# Nanobody substitutions against a bacterial acyl carrier protein

This site on bacterial acyl carrier protein posed a mixed chemical problem. Nonpolar side chains lay beside loops with exposed backbone amides and carbonyls, so a binder had to cover a greasy surface while replacing the hydrogen bonds those loops would otherwise make with water. Every structure and binding outcome here came from computation, not experiment.

Target sequence: MASTESKVRDLVNQHLSLDREPDFDVGLGESDVSSVDAVAFVKKVGEAFGVEIPAEQVAQFQNLRDLVNYLDSQAA

Starting nanobody (VHH): QVQLQESGGGLVQPGGSLRLSCAASGSFSFIIGMGWYRQAPGKQREQVATIALFDIIYYADSVKGRFTISRDNAKNTVYLQMNSLKPEDTAVYYCNAEILFGEDEGLNSWGQGTQVTVSS

The predicted pose of the binder on its target:
Amino acid sequence: MASTESKVRDLVNQHLSLDREPDFDVGLGESDVSSVDAVAFVKKVGEAFGVEIPAEQVAQFQNLRDLVNYLDSQAA
Amino acid sequence: QVQLQESGGGLVQPGGSLRLSCAASGSFSFIIGMGWYRQAPGKQREQVATIALFDIIYYADSVKGRFTISRDNAKNTVYLQMNSLKPEDTAVYYCNAEILFGEDEGLNSWGQGTQVTVSS
Repeated sequence: MASTESKVRDLVNQHLSLDREPDFDVGLGESDVSSVDAVAFVKKVGEAFGVEIPAEQVAQFQNLRDLVNYLDSQAA
Repeated sequence: QVQLQESGGGLVQPGGSLRLSCAASGSFSFIIGMGWYRQAPGKQREQVATIALFDIIYYADSVKGRFTISRDNAKNTVYLQMNSLKPEDTAVYYCNAEILFGEDEGLNSWGQGTQVTVSS
């Protein structure tokens, strides 16, 4: 069974243009990804998981691990 | 509306350091990015350093290695550590917050600016 992290990593590869495989436990750092792109990505993730991610929660994400943890808390 | 309060500007000698702070407050706003822009006399405002969701970070080439941006989400505050300051860094530094509005683009809120002067 694909883990939440595995599914999110697939979505990162599909929707973000990162120059390297991200470490989910640290911030993305310097990258060409804009805040608009990052918000759009989170919307795509929500659609893929069938979860509404509240704006106040999105604003708190400091790394991709935070996103994975939120999705795990909402598991269906 | 988001209100931004900058602090930490001032007069400093070349080679010196300053730390800018920008605290965000207000109602009904979700901040997805914060940072600093600057404007020197006779020049257009330029992006200096920003930090956004997932800790996405930008630095202008002219400040890389000398400036460090950071944030404290518990305080809705961003900091700019400015080291090895040069006269060319003299400008008004404006705090900016990018706000999620539920549309394709976020709104931007600006502080009133804090003067940084690097001179003998």

Numbering runs sequentially along each chain, without an antibody scheme. In the starting model, binder Phe54 in CDR2 lay among target Leu28, Ala38, Phe41, Val42, Phe61, Asn63, Leu64 and Leu67, and the CDR2 backbone hydrogen-bonded to that of target Leu28, Gly29, Phe61 and Gln62. Each mutant was made from and compared with the reference, the best design up to that point.

1. Phe30Tyr in CDR1, with Leu53Asn, Phe54Val and Asp55His in CDR2, scored far below the reference. Binder Phe30 had rested on target Ala55 and Glu56, and Leu53 on target Ala38, but the mutant could not be placed reliably. Shrinking Phe54 and making its neighbour polar may have removed too much hydrophobic surface.

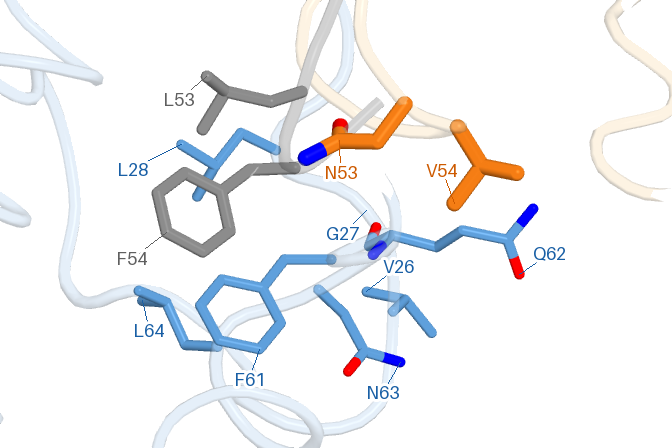
Phe54Val and Leu53Asn overlaid on the reference pose near target Leu28, Phe61 and Leu64, with old side chains gray, new ones orange and target residues blue. Here and below, any dashes link polar atoms that lie close in one sampled model; only those that persist from model to model count as bonds in the text.

2. With Phe54Trp in CDR2 and Leu100Phe in CDR3, the modelled interface deteriorated sharply. Binder Leu100 had lain against target Val39 and Ala55, and no dependable new pose emerged. Both substitutions added bulk where the chains already met, so crowding was a plausible cause.

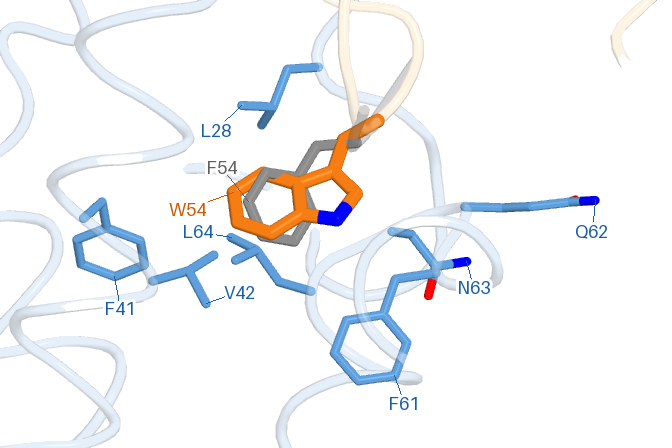
Phe54Trp among target Leu28, Phe41, Val42 and Phe61.

3. The CDR2 pair Phe54Asn and Ile57Lys was expected to reduce affinity greatly. Binder Ile57 had covered target Gly29 and Glu30. Lysine might in principle pair with that glutamate, but the binding geometry was unresolved, and asparagine probably suited the nonpolar surroundings of position 54 poorly.

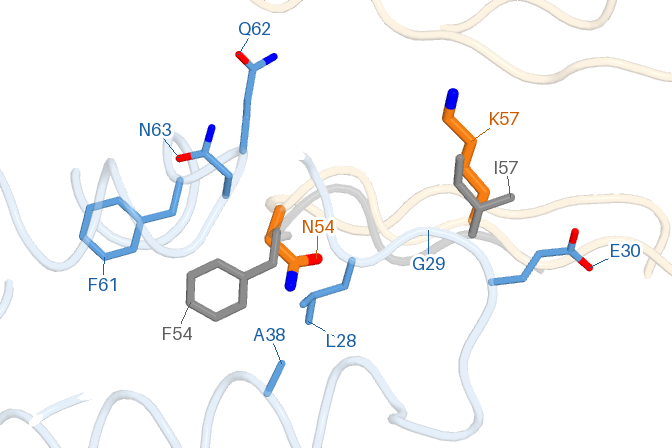
Phe54Asn and Ile57Lys overlaid on the reference pose near target Leu28, Gly29, Glu30 and Phe61.

4. Phe30Leu in CDR1 and Leu53Gln in CDR2 scored about level with the reference and were not kept. Binder Leu30 retained the contacts with target Ala55 and Glu56, suggesting that a ring was unnecessary there. Position 53 exchanged target Ala38 for Val58, and framework Arg71 gained a hydrogen bond to the backbone of target Phe61.

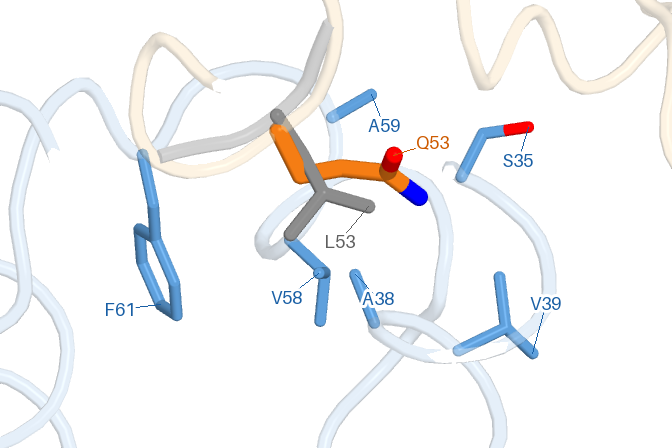
Leu53Gln beside target Ala38, Val39 and Val58.

5. Phe54Leu and Asp55Ser in CDR2, with Ile99Thr and Asp104Gly in CDR3, left predicted affinity essentially unchanged, and the reference stood. Binder Leu54 covered less of the hydrophobic pocket but kept the backbone bonds to target Leu28 and Phe61, while Ser55 kept those to target Gly29 and Gln62. Binder Thr99 made no lasting contact and Gly104 only grazed target Val36. Leucine appeared to be an adequate stand-in for the ring.

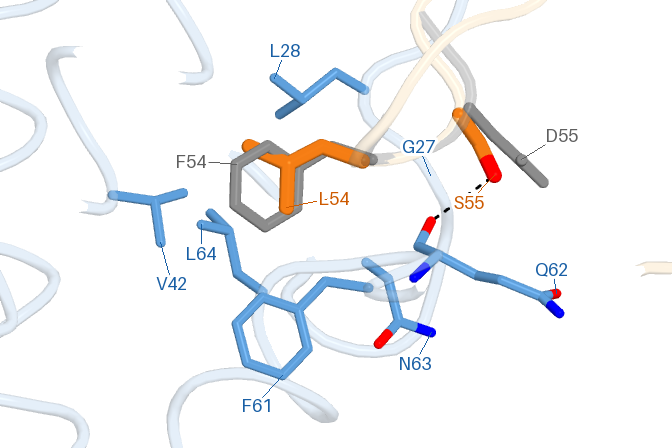
Phe54Leu and Asp55Ser near target Gly27, Leu28, Phe61 and Gln62.

6. Phe54Tyr and Ile56Tyr, both in CDR2, scored far below the reference. Binder Ile56 had sat against target Leu28 and Val33, and the mutant had no trustworthy pose. A buried hydroxyl at 54 or excess bulk at 56 could have been responsible.

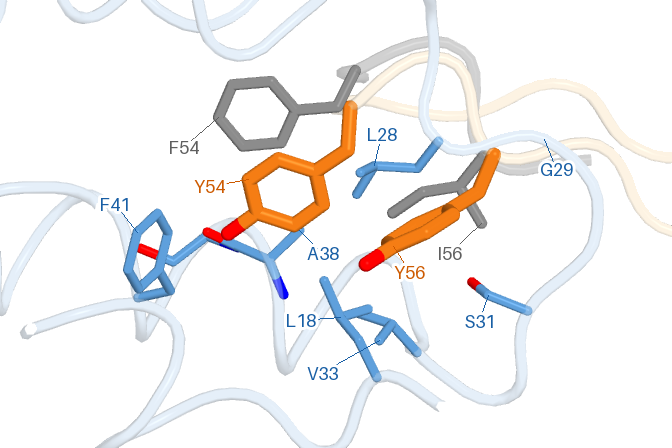
Phe54Tyr and Ile56Tyr overlaid on the reference pose near target Leu28, Val33 and Phe41.

7. Leu53Pro and Phe54His in CDR2 were expected to reduce affinity severely. The model gave no reliable arrangement to replace the old contacts with target Ala38 and the pocket. Proline may have distorted a loop that bound through its backbone, and histidine offered a more polar ring than phenylalanine.

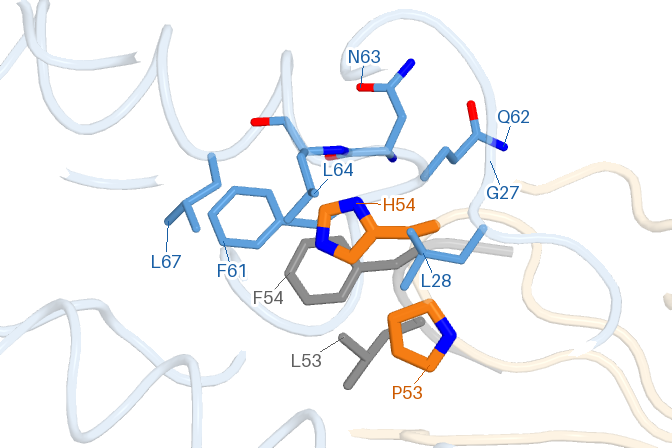
Leu53Pro and Phe54His overlaid on the reference pose near target Leu28, Phe61 and Leu64.

8. The modelled interface deteriorated with Ile32Ala in CDR1 and Asp55Glu, Ile57Glu and Tyr59Thr in CDR2. Binder Ala32 scarcely reached target Val39, which isoleucine had covered, and Glu55 lost the backbone bond to target Gln62. Binder Thr59 hydrogen-bonded to target Glu30 in place of the tyrosine's packing. The lost contacts, or repulsion between binder Glu57 and target Glu30, may have outweighed that gain.

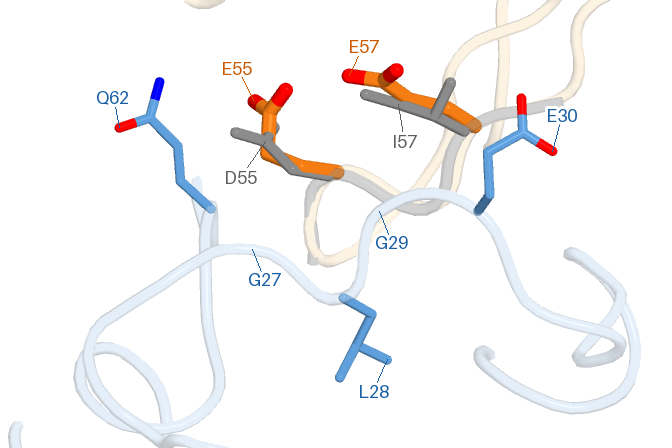
Asp55Glu and Ile57Glu near target Gly29, Glu30 and Gln62.

9. Phe54Trp with Asp55Leu in CDR2 scored far below the reference. Tryptophan still touched most of the pocket, but position 54 lost its backbone bond to target Phe61, and position 55 its bond to target Gln62. Extensive nonpolar contact apparently could not compensate for disturbed backbone pairing.

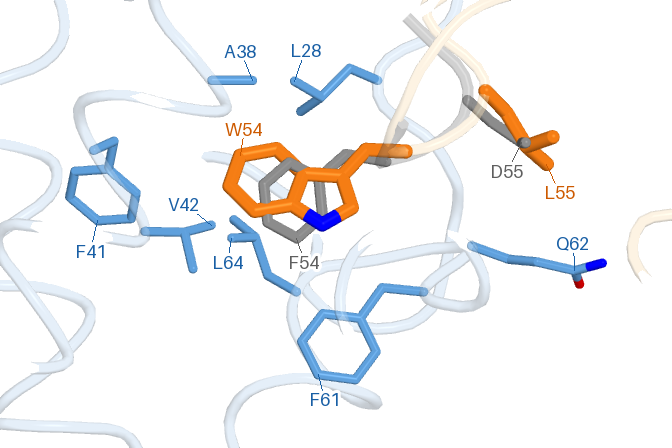
Phe54Trp and Asp55Leu among target Leu28, Phe41, Phe61 and Gln62.

10. Ala52Ile in CDR2 and Asp104Gly in CDR3 were expected to enhance affinity, and this mutant became the reference. Binder Ala52 had only brushed target Ser35, whereas isoleucine settled against it, although Phe54 lost touch with target Ala38. Position 104 made no persistent contact before or after. Filling space at 52 was thus the likelier explanation, though it was not tested alone.

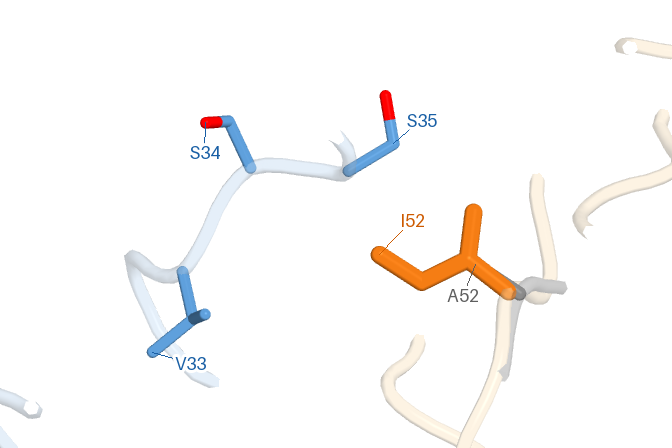
Ala52Ile beside target Val33, Ser34 and Ser35.

11. Phe54Leu and Asp55Gly in CDR2 scored on a par with the new reference and were not carried forward. Binder Leu54 retained target Leu28, Val42 and Leu64 from the ring's wider set of contacts. Gly55 gave up aspartate's packing but made backbone bonds to target Leu28, Gly29 and Gln62, suggesting that the main chain mattered most there.

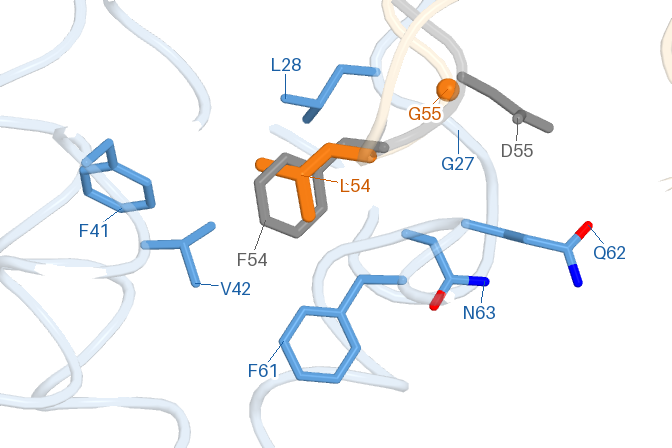
Phe54Leu and Asp55Gly near target Leu28, Val42, Phe61 and Gln62.

12. With Asp55Ser, Ile56Gly and Tyr59Glu in CDR2 and Leu100Ile in CDR3, the modelled interface deteriorated badly. No credible pose remained. Glycine removed the side chain that had covered target Leu28 and Val33, and glutamate put a negative charge where tyrosine had met target Glu30. Either seemed a likelier cause than Ser55, which mutant 5 had tolerated.

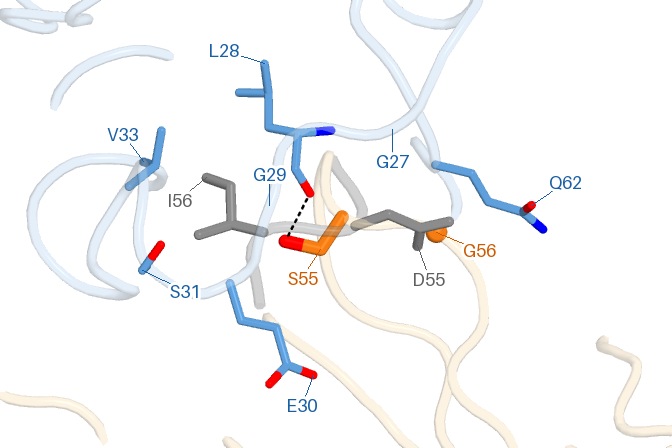
Asp55Ser and Ile56Gly near target Leu28, Gly29, Val33 and Gln62.

13. Leu53Val, Phe54Leu and Asp55Ser in CDR2, plus Leu107Gly in CDR3, scored below the reference. Binder Val53 only skimmed target Ala38 and nearby residues, and Leu100 lost target Ala55. Binder Leu54 kept its backbone bonds, while Ser55 bonded to the backbone of target Gln62 without the former main-chain pairing. Position 107 had no stable contact in either form, and the cause could not be isolated.

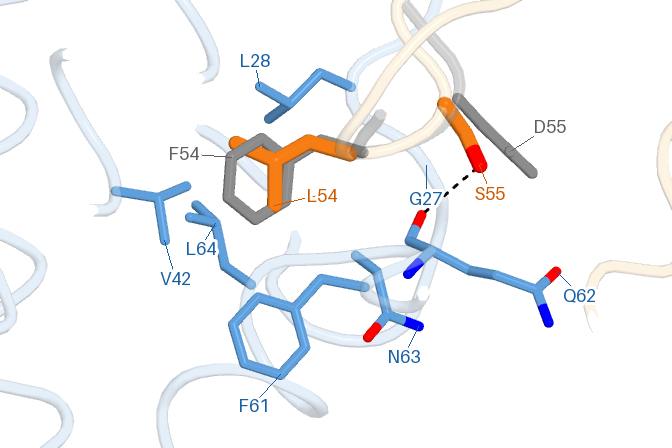
Phe54Leu and Asp55Ser beside target Gly27, Leu28, Val42 and Gln62.

14. Ile57Val and Tyr59Phe in CDR2 made little difference to predicted affinity, so the reference was retained. Binder Val57 preserved the backbone bond to target Gly29, and Phe59 still lay against target Glu30. Isoleucine's extra carbon and tyrosine's hydroxyl both appeared dispensable.

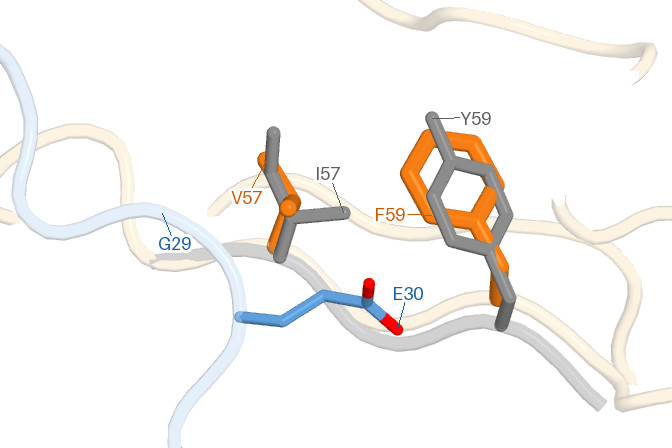
Ile57Val and Tyr59Phe beside target Gly29 and Glu30.

15. Phe54Trp and Asp55Leu, now in the reference carrying Ile52 and Gly104, were expected to reduce affinity greatly. Unlike mutant 9, this one could not be positioned with confidence. The changed background evidently did not rescue the pair, which may again have disturbed backbone pairing with target Phe61 and Gln62.

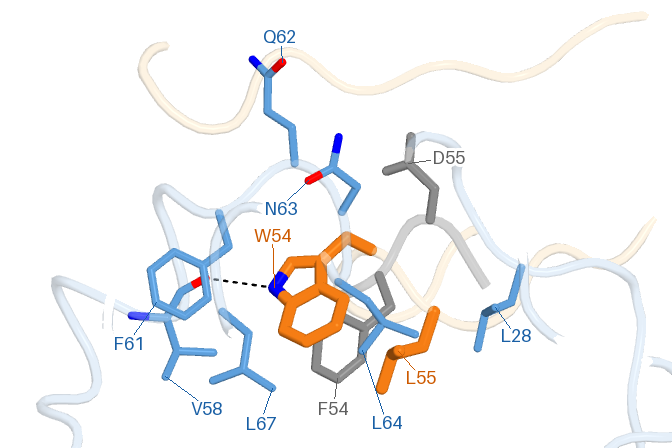
Phe54Trp and Asp55Leu near target Leu28, Phe61, Gln62 and Leu64.

16. The modelled interface improved with Leu53Val and Phe54Leu in CDR2 and Gly102Pro and Gly106Lys in CDR3, and all were kept. Position 53 moved from target Ala38 to Val58. Binder Leu54 held its backbone bonds and lay against target Leu28, Phe41, Val42, Asn63 and Leu64. Binder Ile32 gained target Ser35 and Val39, and Asp55 a backbone bond to target Leu28. Pro102 had no lasting contact and Lys106 only brushed target Val36. Because mutant 13 shared Val53 and Leu54, that pair alone did not explain the gain; keeping Asp55 or the differences in CDR3 may have mattered.

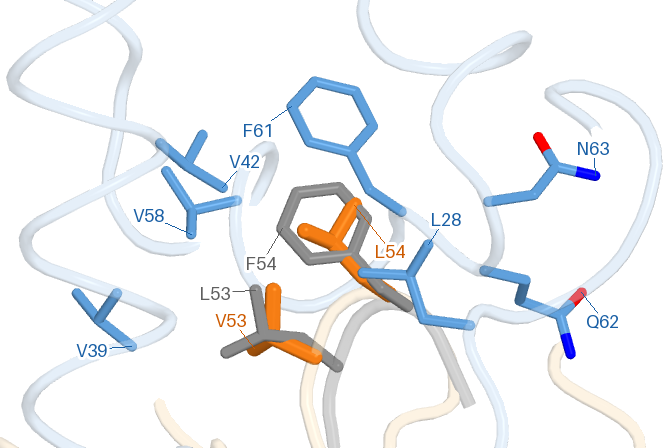
Leu53Val and Phe54Leu among target Leu28, Val42, Val58 and Phe61.

Mutant 16 was the best design overall, scoring far above the start with a confidently predicted interface. It carried Ala52Ile, Leu53Val, Phe54Leu, Gly102Pro, Asp104Gly and Gly106Lys.

Final sequence: QVQLQESGGGLVQPGGSLRLSCAASGSFSFIIGMGWYRQAPGKQREQVATIIVLDIIYYADSVKGRFTISRDNAKNTVYLQMNSLKPEDTAVYYCNAEILFPEGEKLNSWGQGTQVTVSS

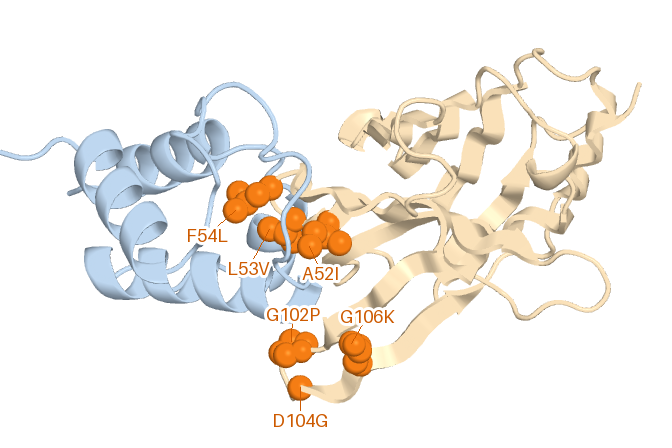
The final complex, with the target pale blue, the binder pale orange and side chains that differ from the start as orange spheres.

The predictions favored a binder whose CDR2 backbone, at positions 54, 55 and 57, paired with target Leu28, Gly29 and Phe61, with leucine or phenylalanine at 54 occupying the hydrophobic pocket. Aliphatic side chains suited the surrounding positions: Ile52 against target Ser35, valine or leucine at 53, Ile56 against target Leu28 and Val33, and Ile32 against target Val39. Position 55 accepted aspartate, glycine and sometimes serine, while 30, 57 and 59 tolerated conservative changes. In the final model, binder Lys64 also formed a salt bridge with target Glu30, binder Glu98 bonded to target Ser35, and framework Arg71 and Asn73 bonded to the target backbone from Ala59 to Phe61.

The predictions disfavored mutants with tryptophan, tyrosine, histidine, asparagine or valine at binder position 54, proline at 53, larger side chains at 55, glycine or tyrosine at 56, or acids facing target Glu30. Every mutant combined substitutions, so these preferences remained inferences.